# Design review of a minibinder for an Archangiaceae metallopeptidase

The most distinctive residue of the site was a glutamate lying near three histidines, the familiar catalytic signature of zinc metallopeptidases. It belonged to the target, a peptidase metallopeptidase domain-containing protein from Archangiaceae.

Target sequence: MYASRGLLWPRPSATIPVCWENPAPEHAQQRQATRDALAETWERHGSLRFTGWGTCAPRSGGIHIVVDNSHPRSAVGYQGPNKPTPMWLNFYSWCDPRDANYYWTCIKFVSVHEFGHAIGFQHEQDRPNTPQWCKDQQVGNVFTGSGDWMLGDWDQYSIMNYCNPNSYQTWLLSETDQWALGQAYPAPSP

Starting binder, 65 residues: MIREIYSEYREELESGRDPYLRRFLEWNFDDDDDVEVRVEPNPFGHRIIFITNPDDDRYILIIDF

The two are predicted to dock like this:
């Protein structure tokens, strides 16, 4: 993992509000798939929790999810107690709906990846120690100095790595991602 | 290329073609903030960095893909 320390949510016991800007009735299953994927990953392997999940109130803090037909993306990390962390998810054409197995895996993968940004993680391939073969593959996608905390060894299989050959095939965190989550969001001391 | 992408994002914000992004910017920045937009290109889109007080290089909002 590659983190920006100043963009991590307040710790310990990070409780992160999440809301939908434009929940459509026809997307109830996709919204549930997003929540299920986060429960299996960021919530299962860390000491953070996502709460709320209603329609966004104006100017509320927390993660605000817009669903539209644009490129999935997220603001990186915590913006302040009353400032939203905006996110865009695509339940329309980003994930090909004609292949049902791929569609649901793709929805879950994108959700877990974008929530990685929303909780303060950068792309793994942006790390200064990124192997040259990955830099060559990702010309124009490498932004040196995007983060300030390298968590563990460079991990090709990170959910945040564009050089991951399993991208769009799984939404699960790697072992290194799980360890890094525990470092960035440690459990409260007894 | 950075200036061209910056121009496209500025025009998008002013045109109202991305009303959610405009609203989030209005919520995250105060009226008296001196906001600079930096856009870094990539093959799938771009990273958008909104910086308050450019002389101090503070980062308020980074949008990544």
């Amino acid at each position: 993992m590659y983190a920006s320390r100043g963009l991590l949510w307040p710790r310990p016991s990070a409780t992160i509000p999440v809301c939908w800007e434009n929940p459509a009735p026809e997307h109830a299953q996709q919204r549930q798939a997003t929540r299920d994927a986060l429960a299996e990953t960021w919530e299962r392997h860390g000491s953070l929790r996502f709460t709320g999940w209603g329609t966004c109130a104006p100017r509320s803090g927390g993660i605000h999810i817009v669903v539209d037909n644009s490129h999935p993306r997220s603001a990186v990390g915590y913006q302040g107690p009353n400032k939203p962390t905006p996110m865009w998810l695509n339940f329309y054409s980003w994930c090909d709906p004609r292949d049902a197995n791929y569609y649901w895996t793709c929805i879950k993968f994108v959700s877990v990846h974008e929530f990685g940004h929303a909780i303060g993680f950068q792309h793994e391939q942006d790390r200064p120690n990124t192997p040259q073969w990955c830099k060559d593959q990702q010309v124009g996608n490498v932004f040196t100095g995007s983060g300030d905390w390298m968590l563990g060894d460079w991990d090709q299989y990170s959910i945040m790595n564009y050089c991951n050959p399993n991208s769009y095939q799984t939404w699960l965190l790697s072992e290194t991602d799980q360890w890094a989550l525990g470092q960035a969001y440690p459990a409260p001391s007894p | 290329m950075i200036r061209e992408i910056y121009s496209e994002y500025r025009e998008e914000l002013e045109s109202g073609r991305d009303p959610y992004l405009r609203r989030f910017l209005e919520w995250n920045f105060d009226d008296d903030d001196d906001v600079e937009v930096r856009v870094e290109p990539n093959p799938f889109g771009h990273r958008i960095i909104f910086i308050t007080n450019p002389d101090d290089d503070r980062y308020i909002l980074i949008i990544d893909f």

Every structure and binding outcome described here was computed, and none was measured.

In the starting model, the binder's second helix laid F24 against target E21, H64, V66, P84, P86 and W88. Its last strand paired with the backbone of target S74 and V76, bringing the terminal residue, F65, up to target H113, H117 and H123. Each step modified the best design so far, called the parent sequence.

## 1. N42R

Binder loop residue N42 rested against target N141 and F143. With N42R present, the binder's hold was predicted to tighten, and the substitution was kept. The arginine formed a salt bridge with target D126 and a hydrogen bond with N141. Its charge probably helped, since D126 also lay near the binder's acidic D64.

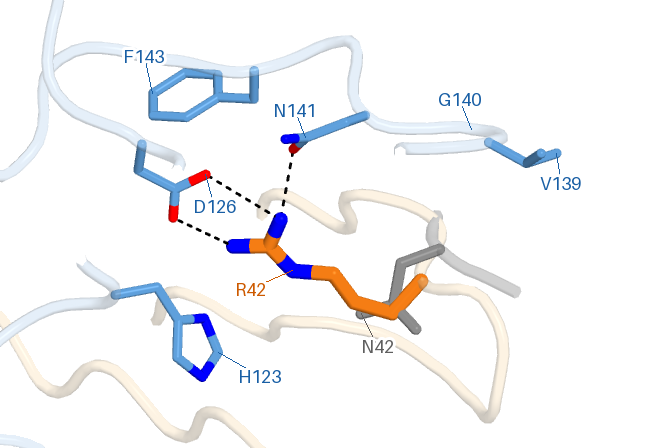
N42R, with the old side chain in gray, the new one in orange and target residues, including D126, N141 and F143, in blue. These views use one predicted model apiece and draw its polar contacts as dashes; the text follows the consensus of the predictions, so the two can differ.

## 2. F24Y

Binder F24, in the second helix, occupied the patch around target V66, P86 and W88. Next to the parent sequence, the F24Y variant was predicted to bind worse and was dropped. Tyrosine kept that packing and added a hydrogen bond to target E21, but binder N28 lost its packing against target P84. Partly burying a hydroxyl may have cost more than the new bond returned.

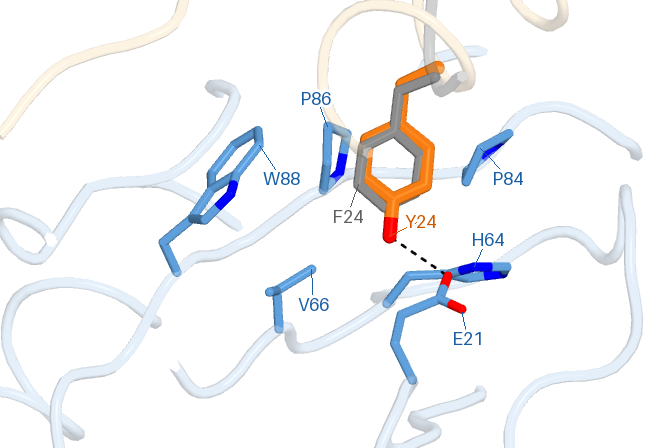
F24Y among target E21, H64, V66, P84, P86 and W88.

## 3. R38Q and L61G

Binder R38, in the first strand, grazed target F143, while L61, in the last strand, leaned on target Q79. The variant performed far worse than the parent sequence in the prediction and was discarded. It had no reliable placement from which to read contacts. Glycine may have destabilized the pairing strand, although neither substitution was tested alone.

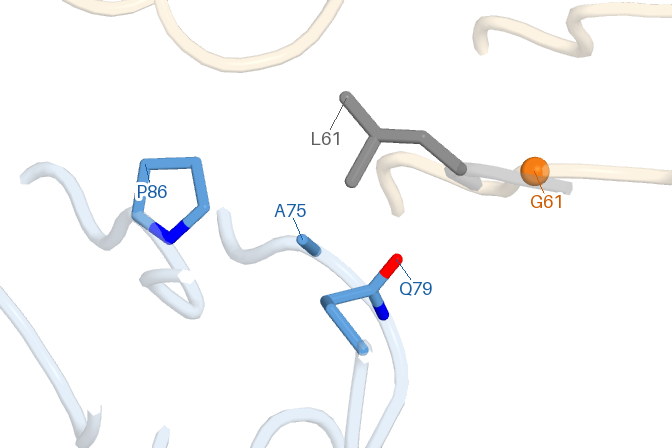
L61G near target A75, Q79 and P86.

## 4. Y9I, G45S and R47K

Binder Y9, in the first helix, and loop residue G45 had no lasting target contacts. R47, in the second strand, formed a salt bridge with target D126 and hydrogen bonds with S146 and the F143 backbone. Together, the substitutions made a far poorer predicted binder, so the parent sequence stood. The complex was too uncertain to show which was responsible.

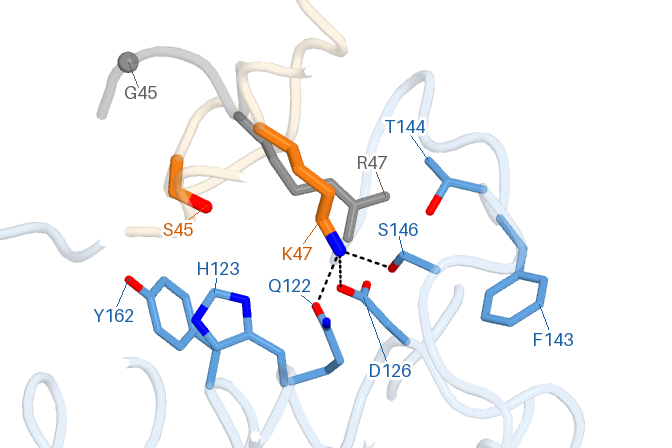
R47K and G45S near target D126, F143, S146 and Y162.

## 5. I2K, H46A and R47K

Neither binder I2, near the amino terminus, nor H46, in the second strand, steadily touched the target, whereas R47 engaged target D126, F143 and S146. This variant was predicted to associate more readily and became the parent sequence. K47 hydrogen-bonded to target Q122 and S146, while K2 and A46 made no stable contacts. The contacts did not explain the gain, but lysine was evidently tolerated here, shifting suspicion for step 4 toward Y9I or G45S.

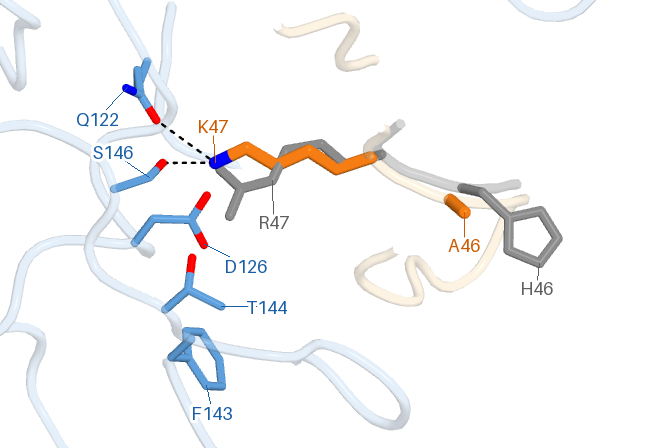
R47K and H46A near target Q122, D126, F143 and S146.

## 6. G45S

Binder G45 lay in the loop between the first two strands, without a steady target partner. With G45S alone, the modelled hold loosened greatly, and glycine stayed. Serine only brushed target H71, but the binder shifted, separating its F44 from H71 and its N28 from target P84. The loop may have needed a backbone shape that glycine adopts more easily.

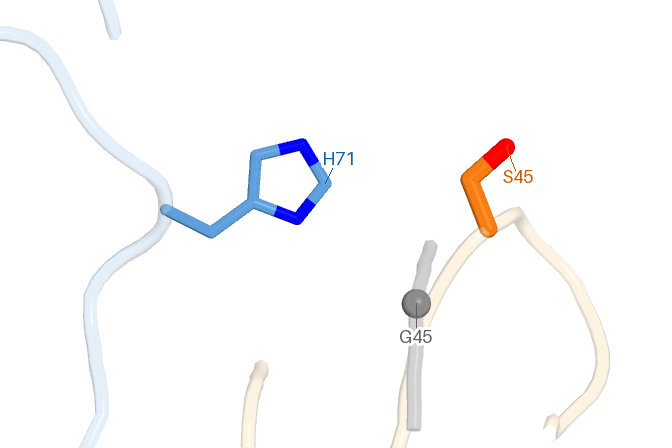
G45S beside target H71.

## 7. Y6L and G45S

Binder Y6, in the first helix, lacked a regular target contact, as did G45. Compared with the parent sequence, the double variant was expected to bind worse and was set aside. S45 now met target Y162, and binder I5 and Y9 reached target H71 and R73, respectively. Binder F44 again left H71, consistent with serine disturbing the loop.

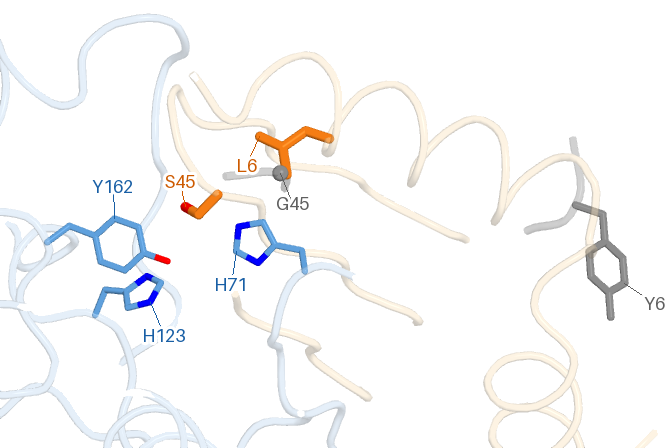
G45S and Y6L near target H71, H123 and Y162, with the old binder laid onto the new pose.

## 8. F65M

The binder's terminal F65 lay against target H71 and R73, and its backbone hydrogen-bonded to H113, H117, H123 and Y162. The F65M variant was computed to perform worse than the parent sequence and was not kept. Methionine reached target P72, F109 and V110 as the binder shifted, and the backbone bonds to the histidines disappeared. The new packing probably failed to repay that loss.

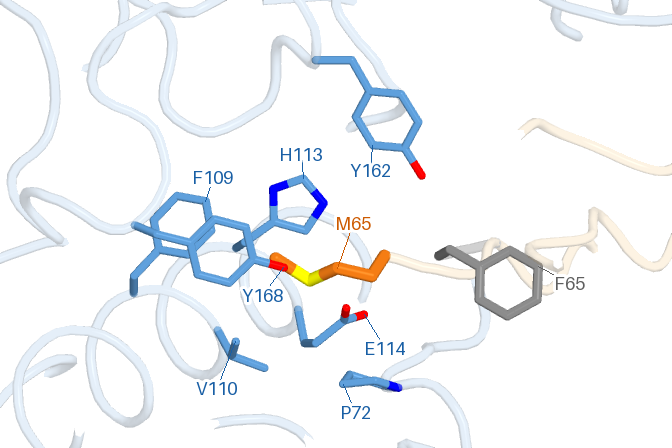
F65M among target P72, F109, V110, H113 and Y162.

## 9. Y20Q, R42L and Y59K

Binder Y20, in the second helix, touched target E21 and V66. R42 bonded to target D126 and N141, and Y59, in the last strand, engaged target Q79 and K83. These substitutions produced a much poorer predicted binder and were rejected. In a shifted pose, Q20 met target V66 and W88, L42 rested on N141 without a salt bridge, and K59 had no steady partner. Losing the salt bridge plausibly contributed, though its share was not isolated.

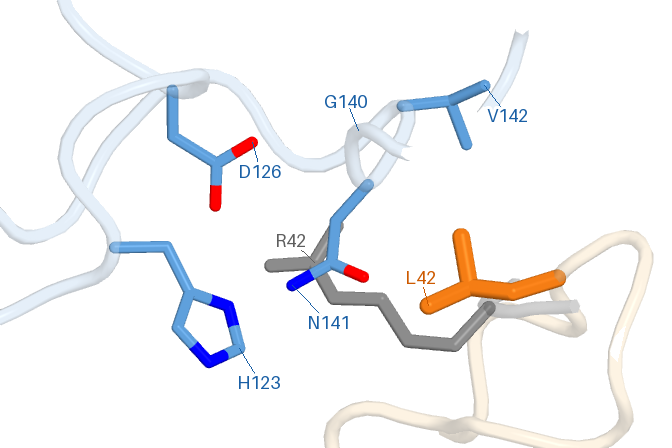
R42L near target H123, D126 and N141.

## 10. Y20T and N28I

In the binder's second helix, Y20 contacted target E21 and V66, while N28 packed and hydrogen-bonded with target K83 and P84. The variant was predicted to associate less readily, leaving the parent sequence unchanged. T20 kept V66 and exchanged E21 for a hydrogen bond to target W88, while I28 lost the bond to the P84 backbone. Either the smaller threonine or the nonpolar isoleucine could have caused the decline.

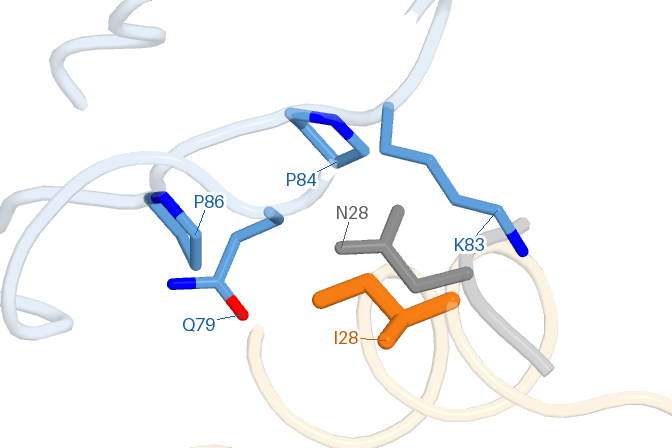
N28I near target Q79, K83, P84 and P86.

## 11. P41R

Binder P41, ending the first strand, skimmed target G140, N141 and V142. With P41R, the predicted hold stayed about the same, and proline was retained. Arginine found no lasting partner, suggesting that this position contributed little directly. Some contacts elsewhere, including binder F44 with target H71, disappeared without evident cost.

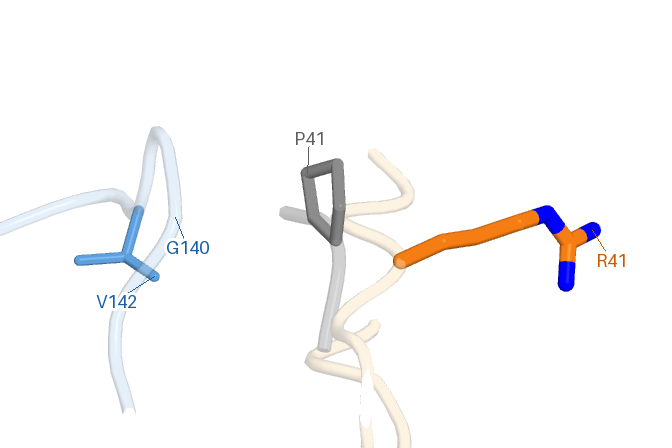
P41R beside target G140 and V142.

## 12. F44I, K47Q and F65M

Binder loop residue F44 touched target H71, K47 bonded to target Q122 and S146, and F65 sat at the target's histidine cluster. The variant's computed performance fell far below that of the parent sequence, and it was dropped. The binder moved, I44 lacked a steady contact, and Q47 traded its hydrogen bonds for packing against target F143. M65 lost the histidine bonds as in step 8, and the other substitutions probably compounded that loss.

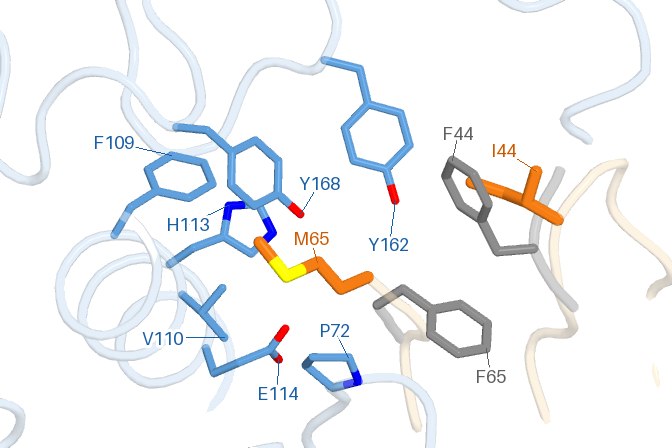
F65M and F44I with target P72, F109, V110, H113 and Y162.

## 13. F44D

The ring of binder F44 rested on target H71. Relative to the parent sequence, F44D made a far poorer predicted binder and was discarded. Aspartate scarcely reached H71, and binder Y59 lost target Q79 and K83. Because the H71 contact had vanished harmlessly in step 11, placing a negative charge where a hydrophobic ring had been was the likelier problem.

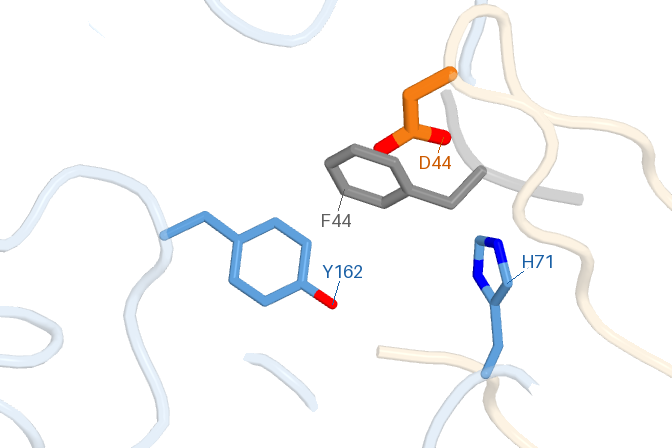
F44D near target H71 and Y162.

## 14. Y9I and F65L

Binder Y9 had no consistent target contact, while the F65 ring lay on target H71 and R73. The variant was predicted to associate more readily and became the parent sequence. I9 stayed off the interface. Unlike methionine, L65 preserved both the H71 packing and the backbone bonds to the histidine cluster. Binder P43 gained target Y162, and F44 moved from target H71 to W94. Leucine may have fitted the terminus better, but a contribution from Y9I could not be excluded.

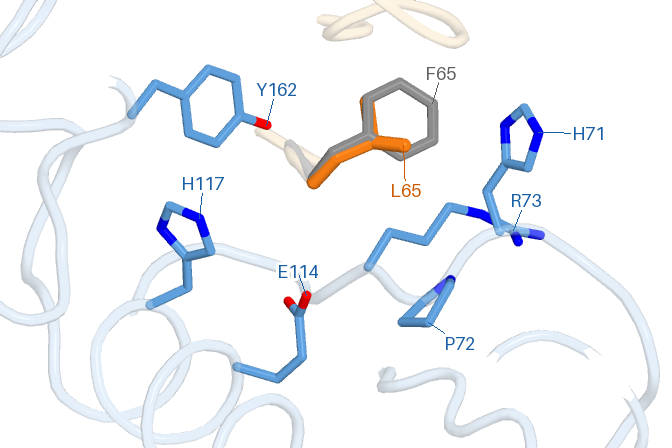
F65L among target H71, R73, E114, H117 and Y162.

## 15. L13V, P41R and I60V

Binder L13, in the first helix, had no steady target partner. P41 lightly touched target G140, and I60, in the last strand, brushed target L7 and Q79. With these substitutions, the predicted hold loosened sharply, and the parent sequence was retained. Of the new residues, only V60 grazed the target, at Q79, while binder N28 and P43 lost packing. Since P41R had been neutral earlier, the shorter valines may have weakened the binder's own fold.

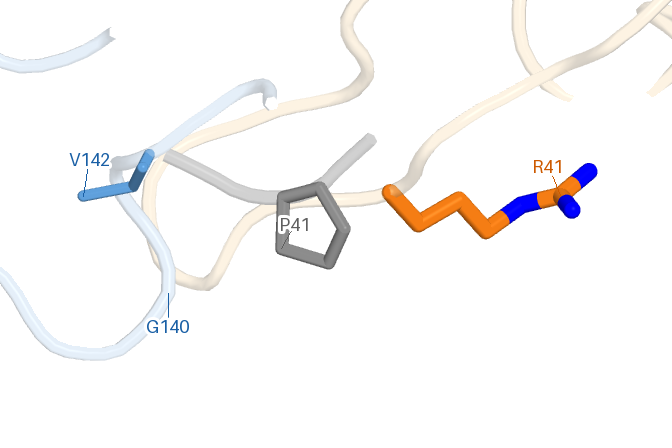
P41R near target G140 and V142.

## The final design and what the target favored

The best design came from step 14 and was predicted to bind far better than the start. It carried I2K, Y9I, N42R, H46A, R47K and F65L.

Final sequence: MKREIYSEIREELESGRDPYLRRFLEWNFDDDDDVEVRVEPRPFGAKIIFITNPDDDRYILIIDL

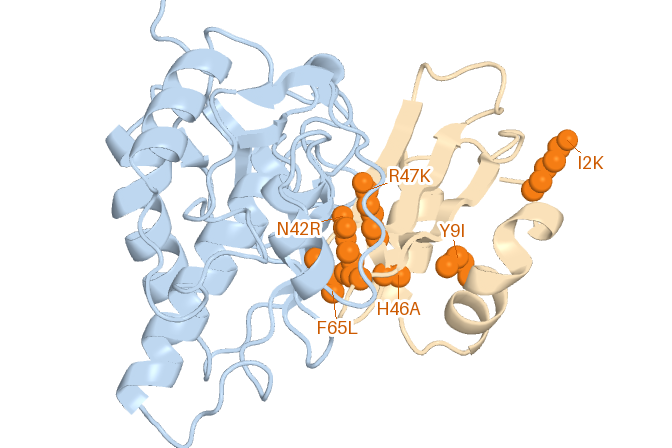
The whole final complex, with the target pale blue, the binder pale orange and side chains that differ from the start shown as orange spheres.

The predictions favored a binder whose I62 and D64 paired with the backbone of target V76 and S74, and whose terminal backbone reached H113, H117 and H123. Leucine or phenylalanine at binder position 65 preserved that arrangement. On the helix, phenylalanine at 24 suited the largely nonpolar patch around target V66 and W88, supported by binder Y20, W27 and the hydrogen-bonding N28. In the loop, the predictions favored arginine at 42 facing target D126, the only gain traced to a single substitution, along with an aromatic ring at 44 and glycine at 45. Either lysine or arginine served at 47.

The substitutions to avoid, on these predictions, were tyrosine at 24, aspartate at 44, serine at 45 and methionine at 65. Replacing Y20, N28 or Y59, or shortening I60 or L61, also looked unfavorable, although that evidence came only from combined substitutions.